The target is a LytTR family transcriptional regulator from Emticicia.

Target sequence: MTLLPNESLGFPCDFTESLRLNSKNQINTDDIVYLQSDWNYTNVHTIDNRIILSSFTLKILEKRIFDKAFIRINRGSLVNIKHIATIKDNGRGGEATMQNGSILPISRRKLNMVKKVFETTN

Starting minibinder sequence: MSRAVRRVRRLLLDRLRAGRPDLEAFDYLDVVERVDRMPSPEEARRFYRRYLREGVRKLDDYIAAQDDPEFRRALRAERRFVREVLANL

Here is the predicted structure of the unmutated complex.
């Protein structure tokens, strides 16, 4: 896959990745705030505050997302670090406040790596 | 040991292999592998029963929330399957 130049009208400004969520929905991964497992399905939370149900598990979707900005913060949540507003250390792990207002727990084992990636990106 | 647990295991794995071409099947492999590591058949049976009952409840909620007729139909088919498997326990 080749990145296109970001110089002219009529060409994409940057490379974007698309992800199939179910038989009806395909979405640009930049529009995903986070993915959250729910039993055998995944709830996909979007920047426009929609929740799209995916028939794929979080494990499957994680393997299909190639953007390195997506990081697992606990057993059931995969977040787009580009849409993290703040990270808070609460002594037992952490909390990520997403730009849509959602607050997600960061497991103790993941906290240092998540903080490092967030600081490097922002 | 429970023949029921072996039958449930087989049904879940067969469902995975029979998944739809456009969607990856509902991934029962992780739950099967987890239950296979349990020390007793009774623990396995209790876990499968609890897992499948939760699945029916979740599918009820998803069906109620979904407005696409084809996706709702697929979810109803999956709920029917989960109920059928649960009936073995």
């Amino acid at each position: 896959m080749t990145l296109l130049p970001n110089e002219s009208l009529g060409f994409p400004c940057d490379f974007t990745e698309s992800l199939r969520l179910n038989s009806k929905n395909q979405i640009n991964t930049d529009d995903i705030v986070y993915l959250q497992s729910d039993w055998n399905y995944t709830n996909v939370h979007t920047i426009d505050n929609r929740i799209i149900l995916s028939s794929f598990t979080l494990k499957i979707l994680e393997k299909r997302i190639f953007d390195k900005a997506f990081i697992r913060i606990n057993r059931g949540s995969l977040v787009n670090i580009k849409h993290i507003a703040t990270i808070k250390d609460n002594g037992r792990g952490g909390e990520a406040t997403m730009q849509n207002g959602s607050i997600l727990p960061i497991s103790r084992r993941k906290l240092n790596m998540v903080k490092k990636v967030f600081e490097t990106t922002n | 040991m429970s023949r029921a647990v072996r039958r449930v295991r087989r049904l879940l794995l067969d469902r995975l292999r029979a998944g739809r071409p456009d969607l990856e099947a509902f991934d029962y492999l992780d739950v099967v592998e987890r239950v296979d590591r349990m020390p007793s058949p009774e623990e396995a049976r209790r876990f499968y029963r609890r897992y499948l009952r939760e699945g029916v409840r979740k599918l009820d909620d998803y069906i109620a929330a979904q407005d696409d007729p084809e996706f709702r139909r697929a979810l109803r088919a999956e709920r029917r399957f989960v109920r059928e498997v649960l009936a073995n326990l």

All structures and effects on binding here are a computer model's presumably reasonable estimates, not measurements.

What happens when the starting binder takes Phe26→Tyr and Tyr62→Arg?

Predicted binding is far weaker. Before the edits, binder Phe26 rests on target Tyr41, while binder Tyr62 lies against target Tyr41 and Leu53 and hydrogen-bonds to the side chain and backbone of Asp38. The variant cannot be placed reliably. A flexible, charged arginine may be a poor substitute for that ring, though the added hydroxyl at 26 could also matter.

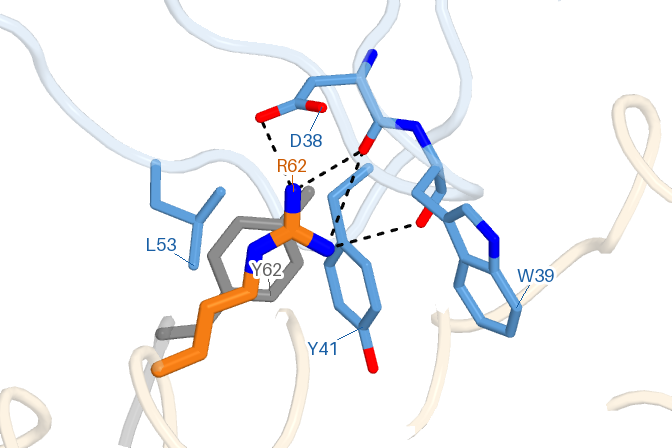
Tyr62→Arg near target Asp38, Trp39, Tyr41 and Leu53, with the old side chain gray, the new one orange and target residues blue. Dashes in these pictures mark polar contacts in a single prediction; the discussion ignores those that don't recur across predictions.

How does Phe71→Arg fare?

It ranks far lower than the starting design. Binder Phe71, in helix 4, sits against target Asn22, Leu53 and Ser55, and the variant has no dependable binding position. In this design, the ring's packing probably helps seat the helix.

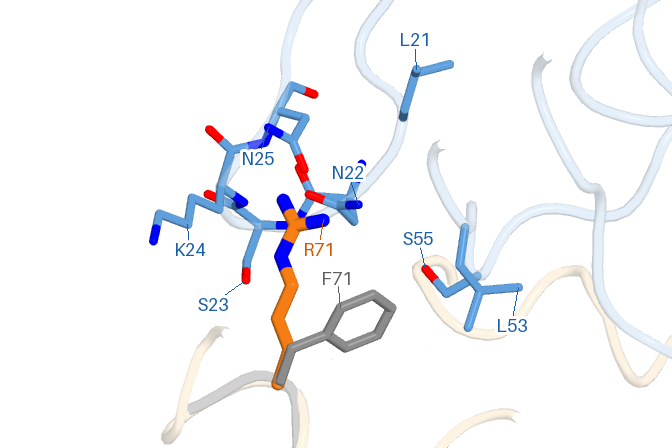
Phe71→Arg overlaid on the earlier pose, near target Asn22, Lys24, Leu53 and Ser55.

What do Asp30→Glu and Gly55→Gln do?

They are expected to reduce affinity greatly. Binder Asp30 forms a salt bridge with target Lys59, and binder Gly55 just grazes target Trp39. The edited complex is too uncertain to read, but a longer acid might misalign the bridge, or glutamine might crowd the tryptophan.

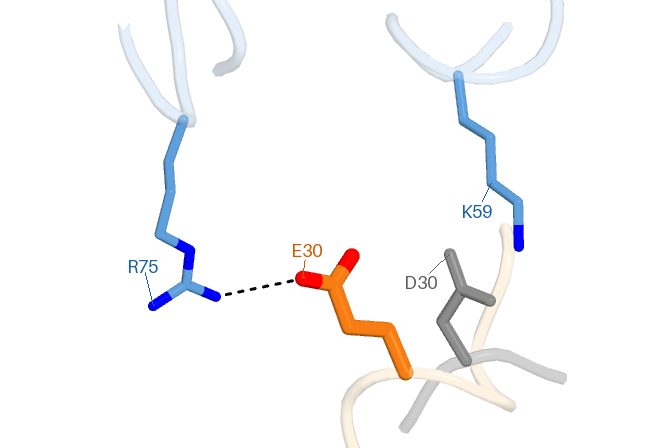
Asp30→Glu beside target Lys59 and Arg75.

What comes of Glu78→Val?

This edit is predicted to diminish binding sharply. Binder Glu78, in helix 4, only brushes target Tyr41, so its contacts do not explain why the variant lacks a credible fit. Valine's branched side chain is less suited to helices, which may contribute.

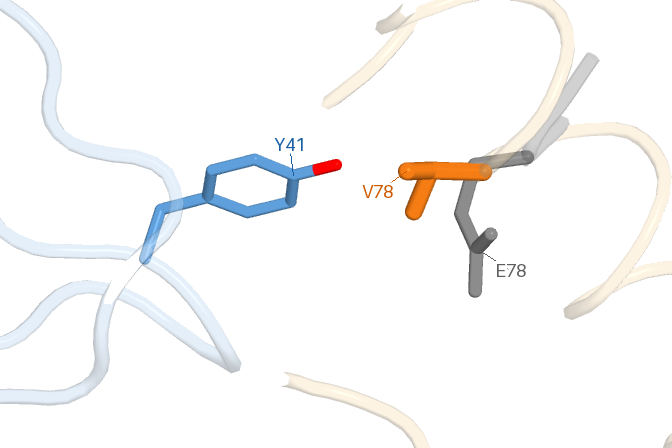
Glu78→Val overlaid on the earlier pose, beside target Tyr41.

How does the binder respond to Glu70→Asp?

Predicted binding is stronger, and this becomes the best design so far. Neither acid keeps a steady hold on the target from this spot in helix 4. Elsewhere, binder Leu23 gains a backbone hydrogen bond with target Ser55, so the shorter side chain may help indirectly.

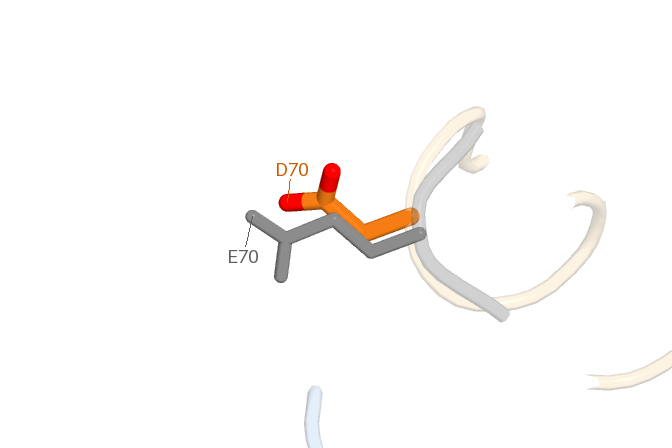
Glu70→Asp, with no target residue close enough to draw.

What follows from Asp27→Ala and Tyr51→Leu?

The pair ranks far below the best design so far. Binder Asp27 has a backbone hydrogen bond with target Asn40 and leans on Ile60; binder Tyr51 has both packing and a backbone hydrogen bond with target Trp39. No trustworthy arrangement emerges afterward. Losing an aromatic neighbor of Trp39 is a plausible cause, but the round does not separate the edits.

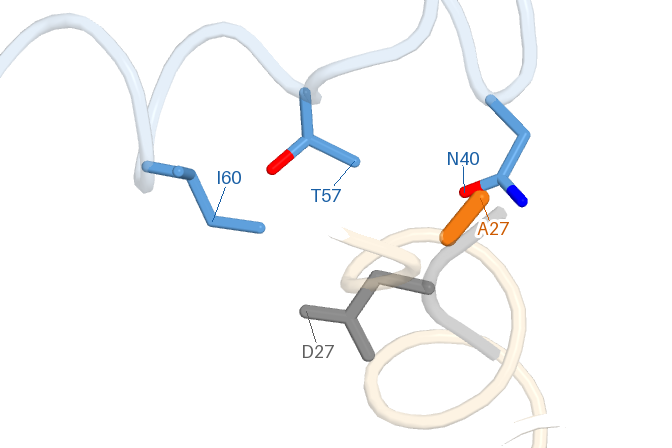
Asp27→Ala overlaid on the earlier pose, near target Asn40, Thr57 and Ile60.

What is the effect of Asp68→Glu with Phe71→Met?

Together they are expected to reduce affinity. Binder residue 68 still meets target Lys24, but Met71 keeps only target Asn22, whereas the ring also reaches Leu53. Binder Tyr62 loses its hydrogen bond to the backbone of target Asp38 as well. Letting go of Leu53 may loosen the neighboring interface.

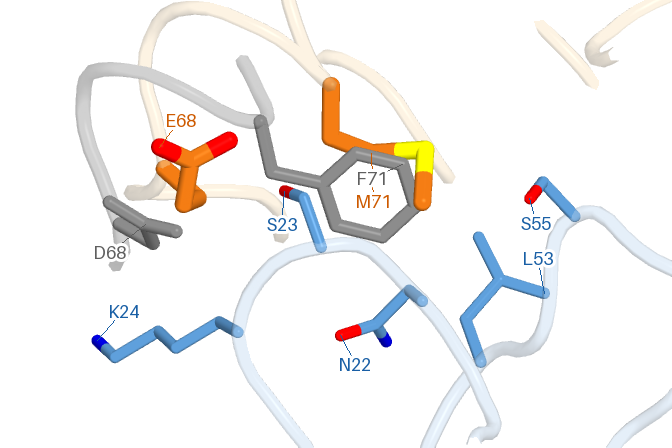
Phe71→Met and Asp68→Glu among target Asn22, Ser23, Lys24, Leu53 and Ser55.

Where do Ala25→Lys and Tyr51→Ser leave the design?

Predicted binding is much weaker. Binder Ala25, in a loop, has only glancing contact with target Ser55, while Tyr51 lies against target Trp39. The variant's placement is unresolved. Serine is probably too small to cover the tryptophan, although the new lysine could also interfere.

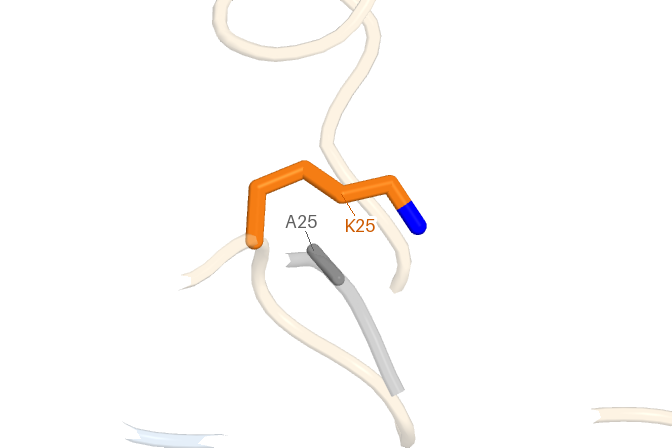
Ala25→Lys overlaid on the earlier pose, with no target residue close enough to draw.

How do Asp30→Ser and Val82→Leu compare with the best design so far?

They rank far lower. Serine lacks the charge that pairs binder Asp30 with target Lys59, and leucine adds bulk where binder Val82 skims target Trp39. Either could be disruptive, and there is no reliable structure to tell them apart.

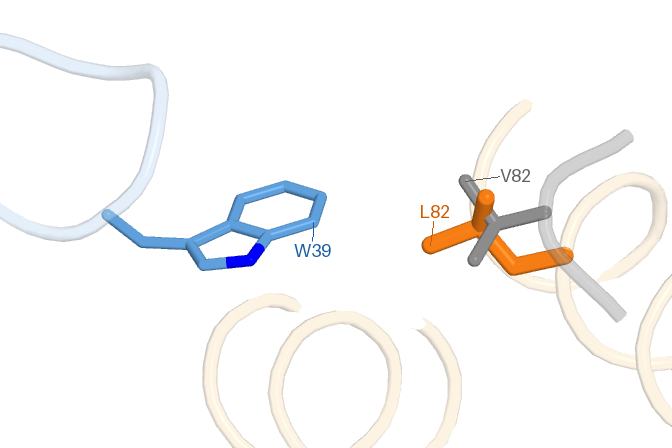
Val82→Leu beside target Trp39.

What about Tyr51→Gln and Ile63→Ala?

These helix 3 edits are predicted to diminish binding greatly. Binder Ile63 has no lasting target contact, though it may support the fold, and the variant finds no convincing position. Leucine, serine and glutamine at 51 all accompany large losses, suggesting that target Trp39 favors a ring there, but none is tested alone.

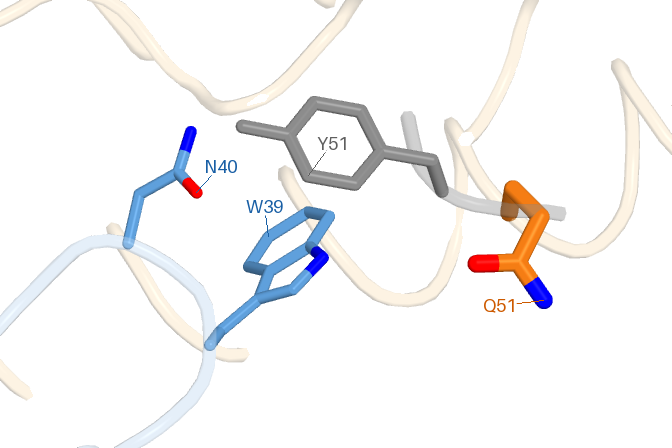
Tyr51→Gln beside target Trp39 and Asn40.

What happens with Asp27→Gly and Ala65→Arg?

They are expected to enhance affinity, and both are carried forward. Binder Gly27 only brushes target Asn40 and Thr57, giving up the Asn40 hydrogen bond and Ile60 packing, while binder residue 65 has no steady contact before or after.

The binder shifts. Its Asp22 now hydrogen-bonds to target Ser23, its Glu24 meets target Phe56, and its Phe26 takes over target Ile60. In exchange, binder Leu23 loses its Ser23 packing and Ser55 hydrogen bond, and binder Leu59 leaves target Tyr41. Glycine's flexibility may let the adjoining loop resettle, though Arg65 could contribute.

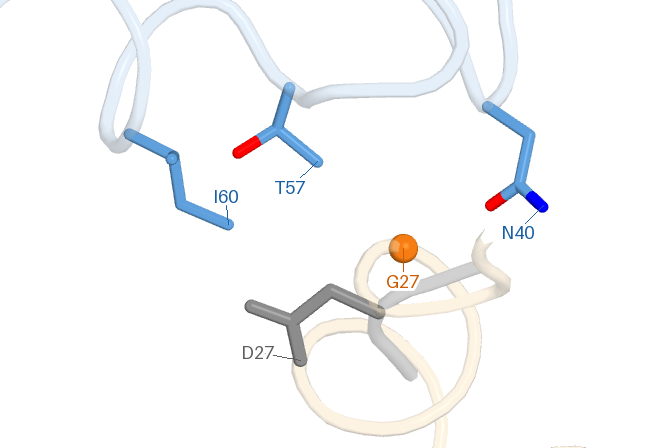
Asp27→Gly near target Asn40, Thr57 and Ile60.

How do Glu24→Gln and Leu75→Ser fare?

Predicted binding is weaker. Binder Gln24 leaves target Phe56 and merely grazes Tyr41 and Ser55, while binder Ser75 gives up leucine's contact with target Leu53. Binder Asp70 gains target Lys24, but binder Phe71 and Tyr62 lose packing against Leu53 and Asp38, respectively, and binder Tyr28 loses its backbone hydrogen bond with target Asn40. Uncovering the hydrophobic Leu53 and Phe56 may account for the drop.

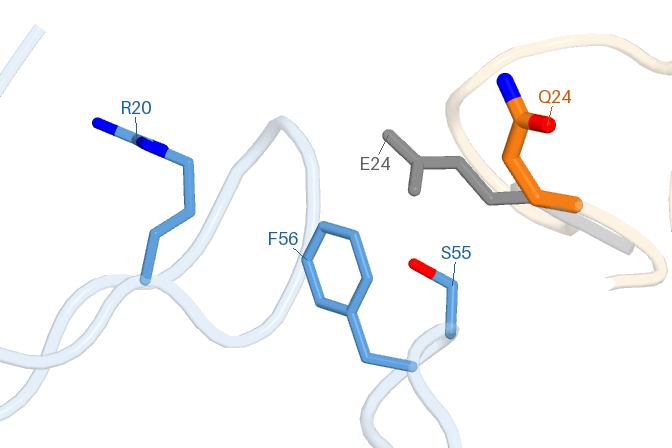
Glu24→Gln near target Arg20, Ser55 and Phe56.

What do Leu23→Val and Gly55→Trp bring?

The variant ranks far lower. Binder Trp55 presses against target Trp39, Asn40 and Tyr41, but Val23 scarcely reaches Tyr41, where leucine packs. The binder also loses the hydrogen bonds from its Asp22 to target Ser23 and its Tyr28 to target Asn40, along with Glu24's contact with target Phe56. The bulky ring may make its own contacts at the cost of displacing the loop.

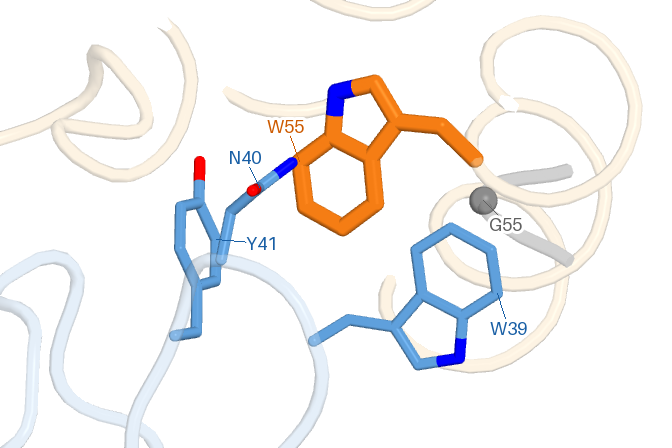
Gly55→Trp beside target Trp39, Asn40 and Tyr41.

What results from Glu24→His and Val82→Phe?

The edits are expected to reduce affinity. Binder His24 only skims target Ser55 and Phe56, while binder Phe82 settles against target Trp39. Binder Pro21 gains a backbone hydrogen bond with Ser55, and binder Leu75 reaches target Tyr41. However, binder Tyr28 loses its packing and hydrogen bond with target Asn40, and binder Tyr51 its hydrogen bond with Trp39. The gains apparently do not repay those losses.

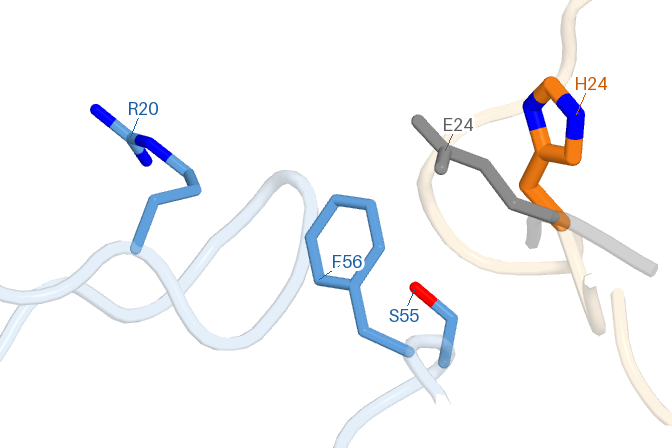
Glu24→His near target Arg20, Ser55 and Phe56.

How does the design take Phe26→Ser with Tyr62→Arg?

Predicted binding is far weaker. Binder Phe26 by now covers target Phe56 and Ile60, and binder Tyr62 links target Asp38, Tyr41 and Leu53. Without these rings, the complex is poorly defined. Arg62 again accompanies a large loss, which points to the tyrosine's importance, but both rounds also alter Phe26.

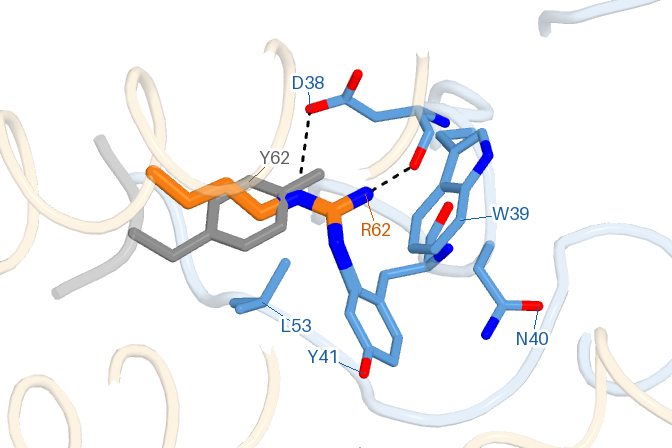
Tyr62→Arg among target Asp38, Trp39, Asn40, Tyr41 and Leu53.

What comes of Glu24→Asp and Arg37→Ala?

They are predicted to boost binding and join the best design so far. Binder Asp24 stays against target Phe56 and adds a backbone-to-backbone hydrogen bond with Ser55, although binder Tyr28 loses its bond with target Asn40. The shorter acid may draw the loop closer. Binder residue 37 has no persistent target contact in either form, so any effect there is probably indirect.

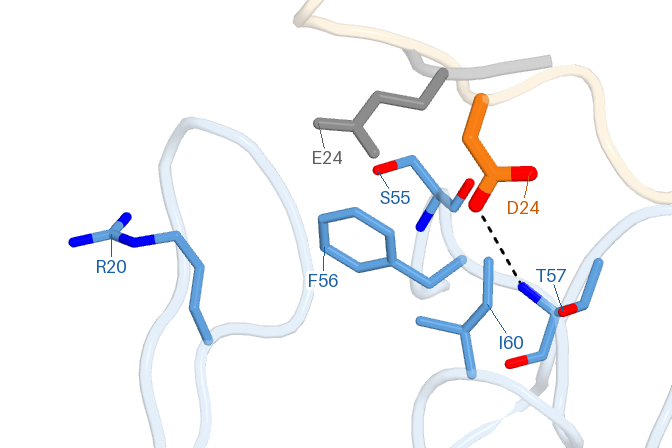
Glu24→Asp near target Arg20, Ser55, Phe56, Thr57 and Ile60.

What is the effect of Lys58→His and Asp68→Arg?

This pair is expected to reduce affinity sharply. Binder His58 still touches target Trp39, but offers Asp38 a hydrogen bond in place of lysine's salt bridge. Binder Arg68 hardly meets target Lys24 and Asn25, and binder Glu54 slips off Trp39. Charge matching probably suffers at both sites, since histidine is mostly neutral and arginine puts a positive charge near a lysine.

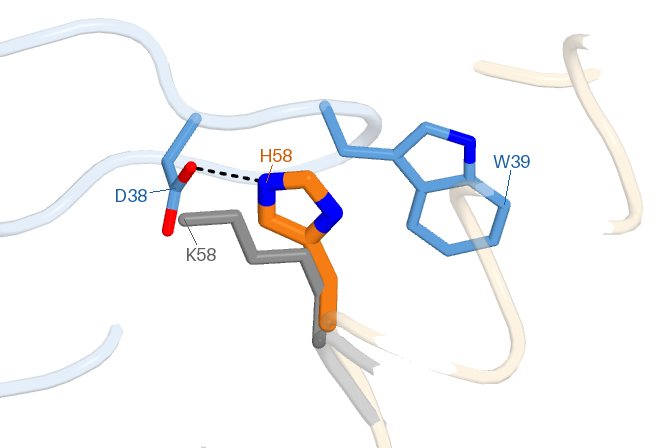
Lys58→His beside target Asp38 and Trp39.

Where do Leu52→Phe and Phe71→Arg leave the binder?

It ranks higher, and both edits stay. Binder Phe52 reaches target Trp39, which leucine does not steadily touch. Binder Arg71 lies along target Asn22 and Lys24 and hydrogen-bonds to the backbone of Leu53, replacing the ring's packing on Leu53 and Ser55. Binder Leu59 and Leu75 gain target Tyr41, while binder Tyr28 leaves Trp39.

Phe71→Arg alone ranks far lower in the starting design, so its effect seems to depend on context. Phe52, the edits already adopted, or both may make the difference.

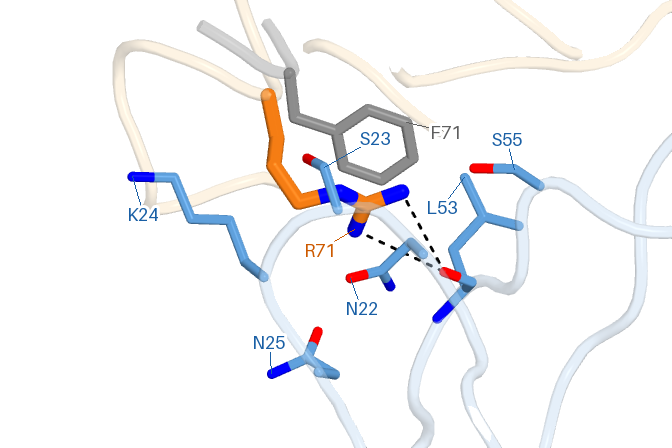
Phe71→Arg near target Asn22, Lys24, Leu53 and Ser55.

Which design is best overall?

The one carrying Glu24→Asp, Asp27→Gly, Arg37→Ala, Leu52→Phe, Ala65→Arg, Glu70→Asp and Phe71→Arg ranks far higher than the start and has a confidently predicted interface.

Its sequence: MSRAVRRVRRLLLDRLRAGRPDLDAFGYLDVVERVDAMPSPEEARRFYRRYFREGVRKLDDYIARQDDPDRRRALRAERRFVREVLANL

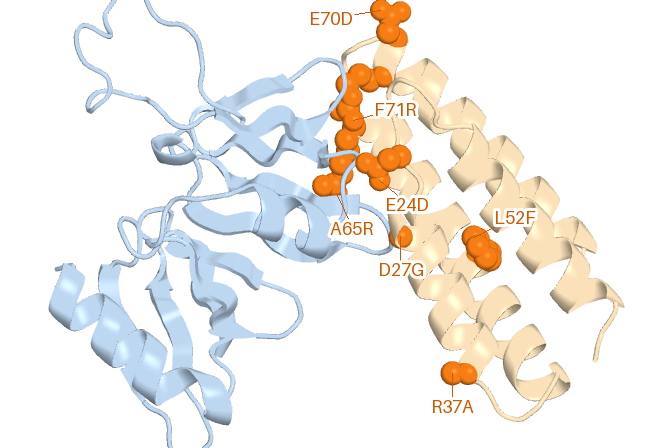
The whole final complex, with the target pale blue, the binder pale orange and side chains that differ from the start as orange spheres.

What does this target want from a binder?

The predictions favor aromatic and hydrophobic cover for target Trp39, Tyr41 and Leu53. Binder Tyr51 and Phe52 supply rings at Trp39, leucines at 23, 59 and 75 meet Tyr41, and Tyr62 spans Tyr41 and Leu53 while hydrogen-bonding to target Asp38. Binder Phe26 covers target Ile60.

Around this core, they favor complementary charges: binder Lys58 for target Asp38, binder Asp30 for target Lys59, and binder Asp68 and Asp70 for target Lys24. They also favor a close-fitting loop, with short acids at binder 22 and 24 along target Ser23, Ser55 and Phe56, and glycine nearby at 27. Binder position 71 does best when it engages Leu53, through phenylalanine's packing or, in the final setting, arginine's hydrogen bond.

Most edits come in pairs, so the cautions are tentative. The predictions argue against removing the rings at binder 26, 51 and 62, losing the matched charges, adding bulk at 55 or 82, making 75 small and polar, or putting valine at 78.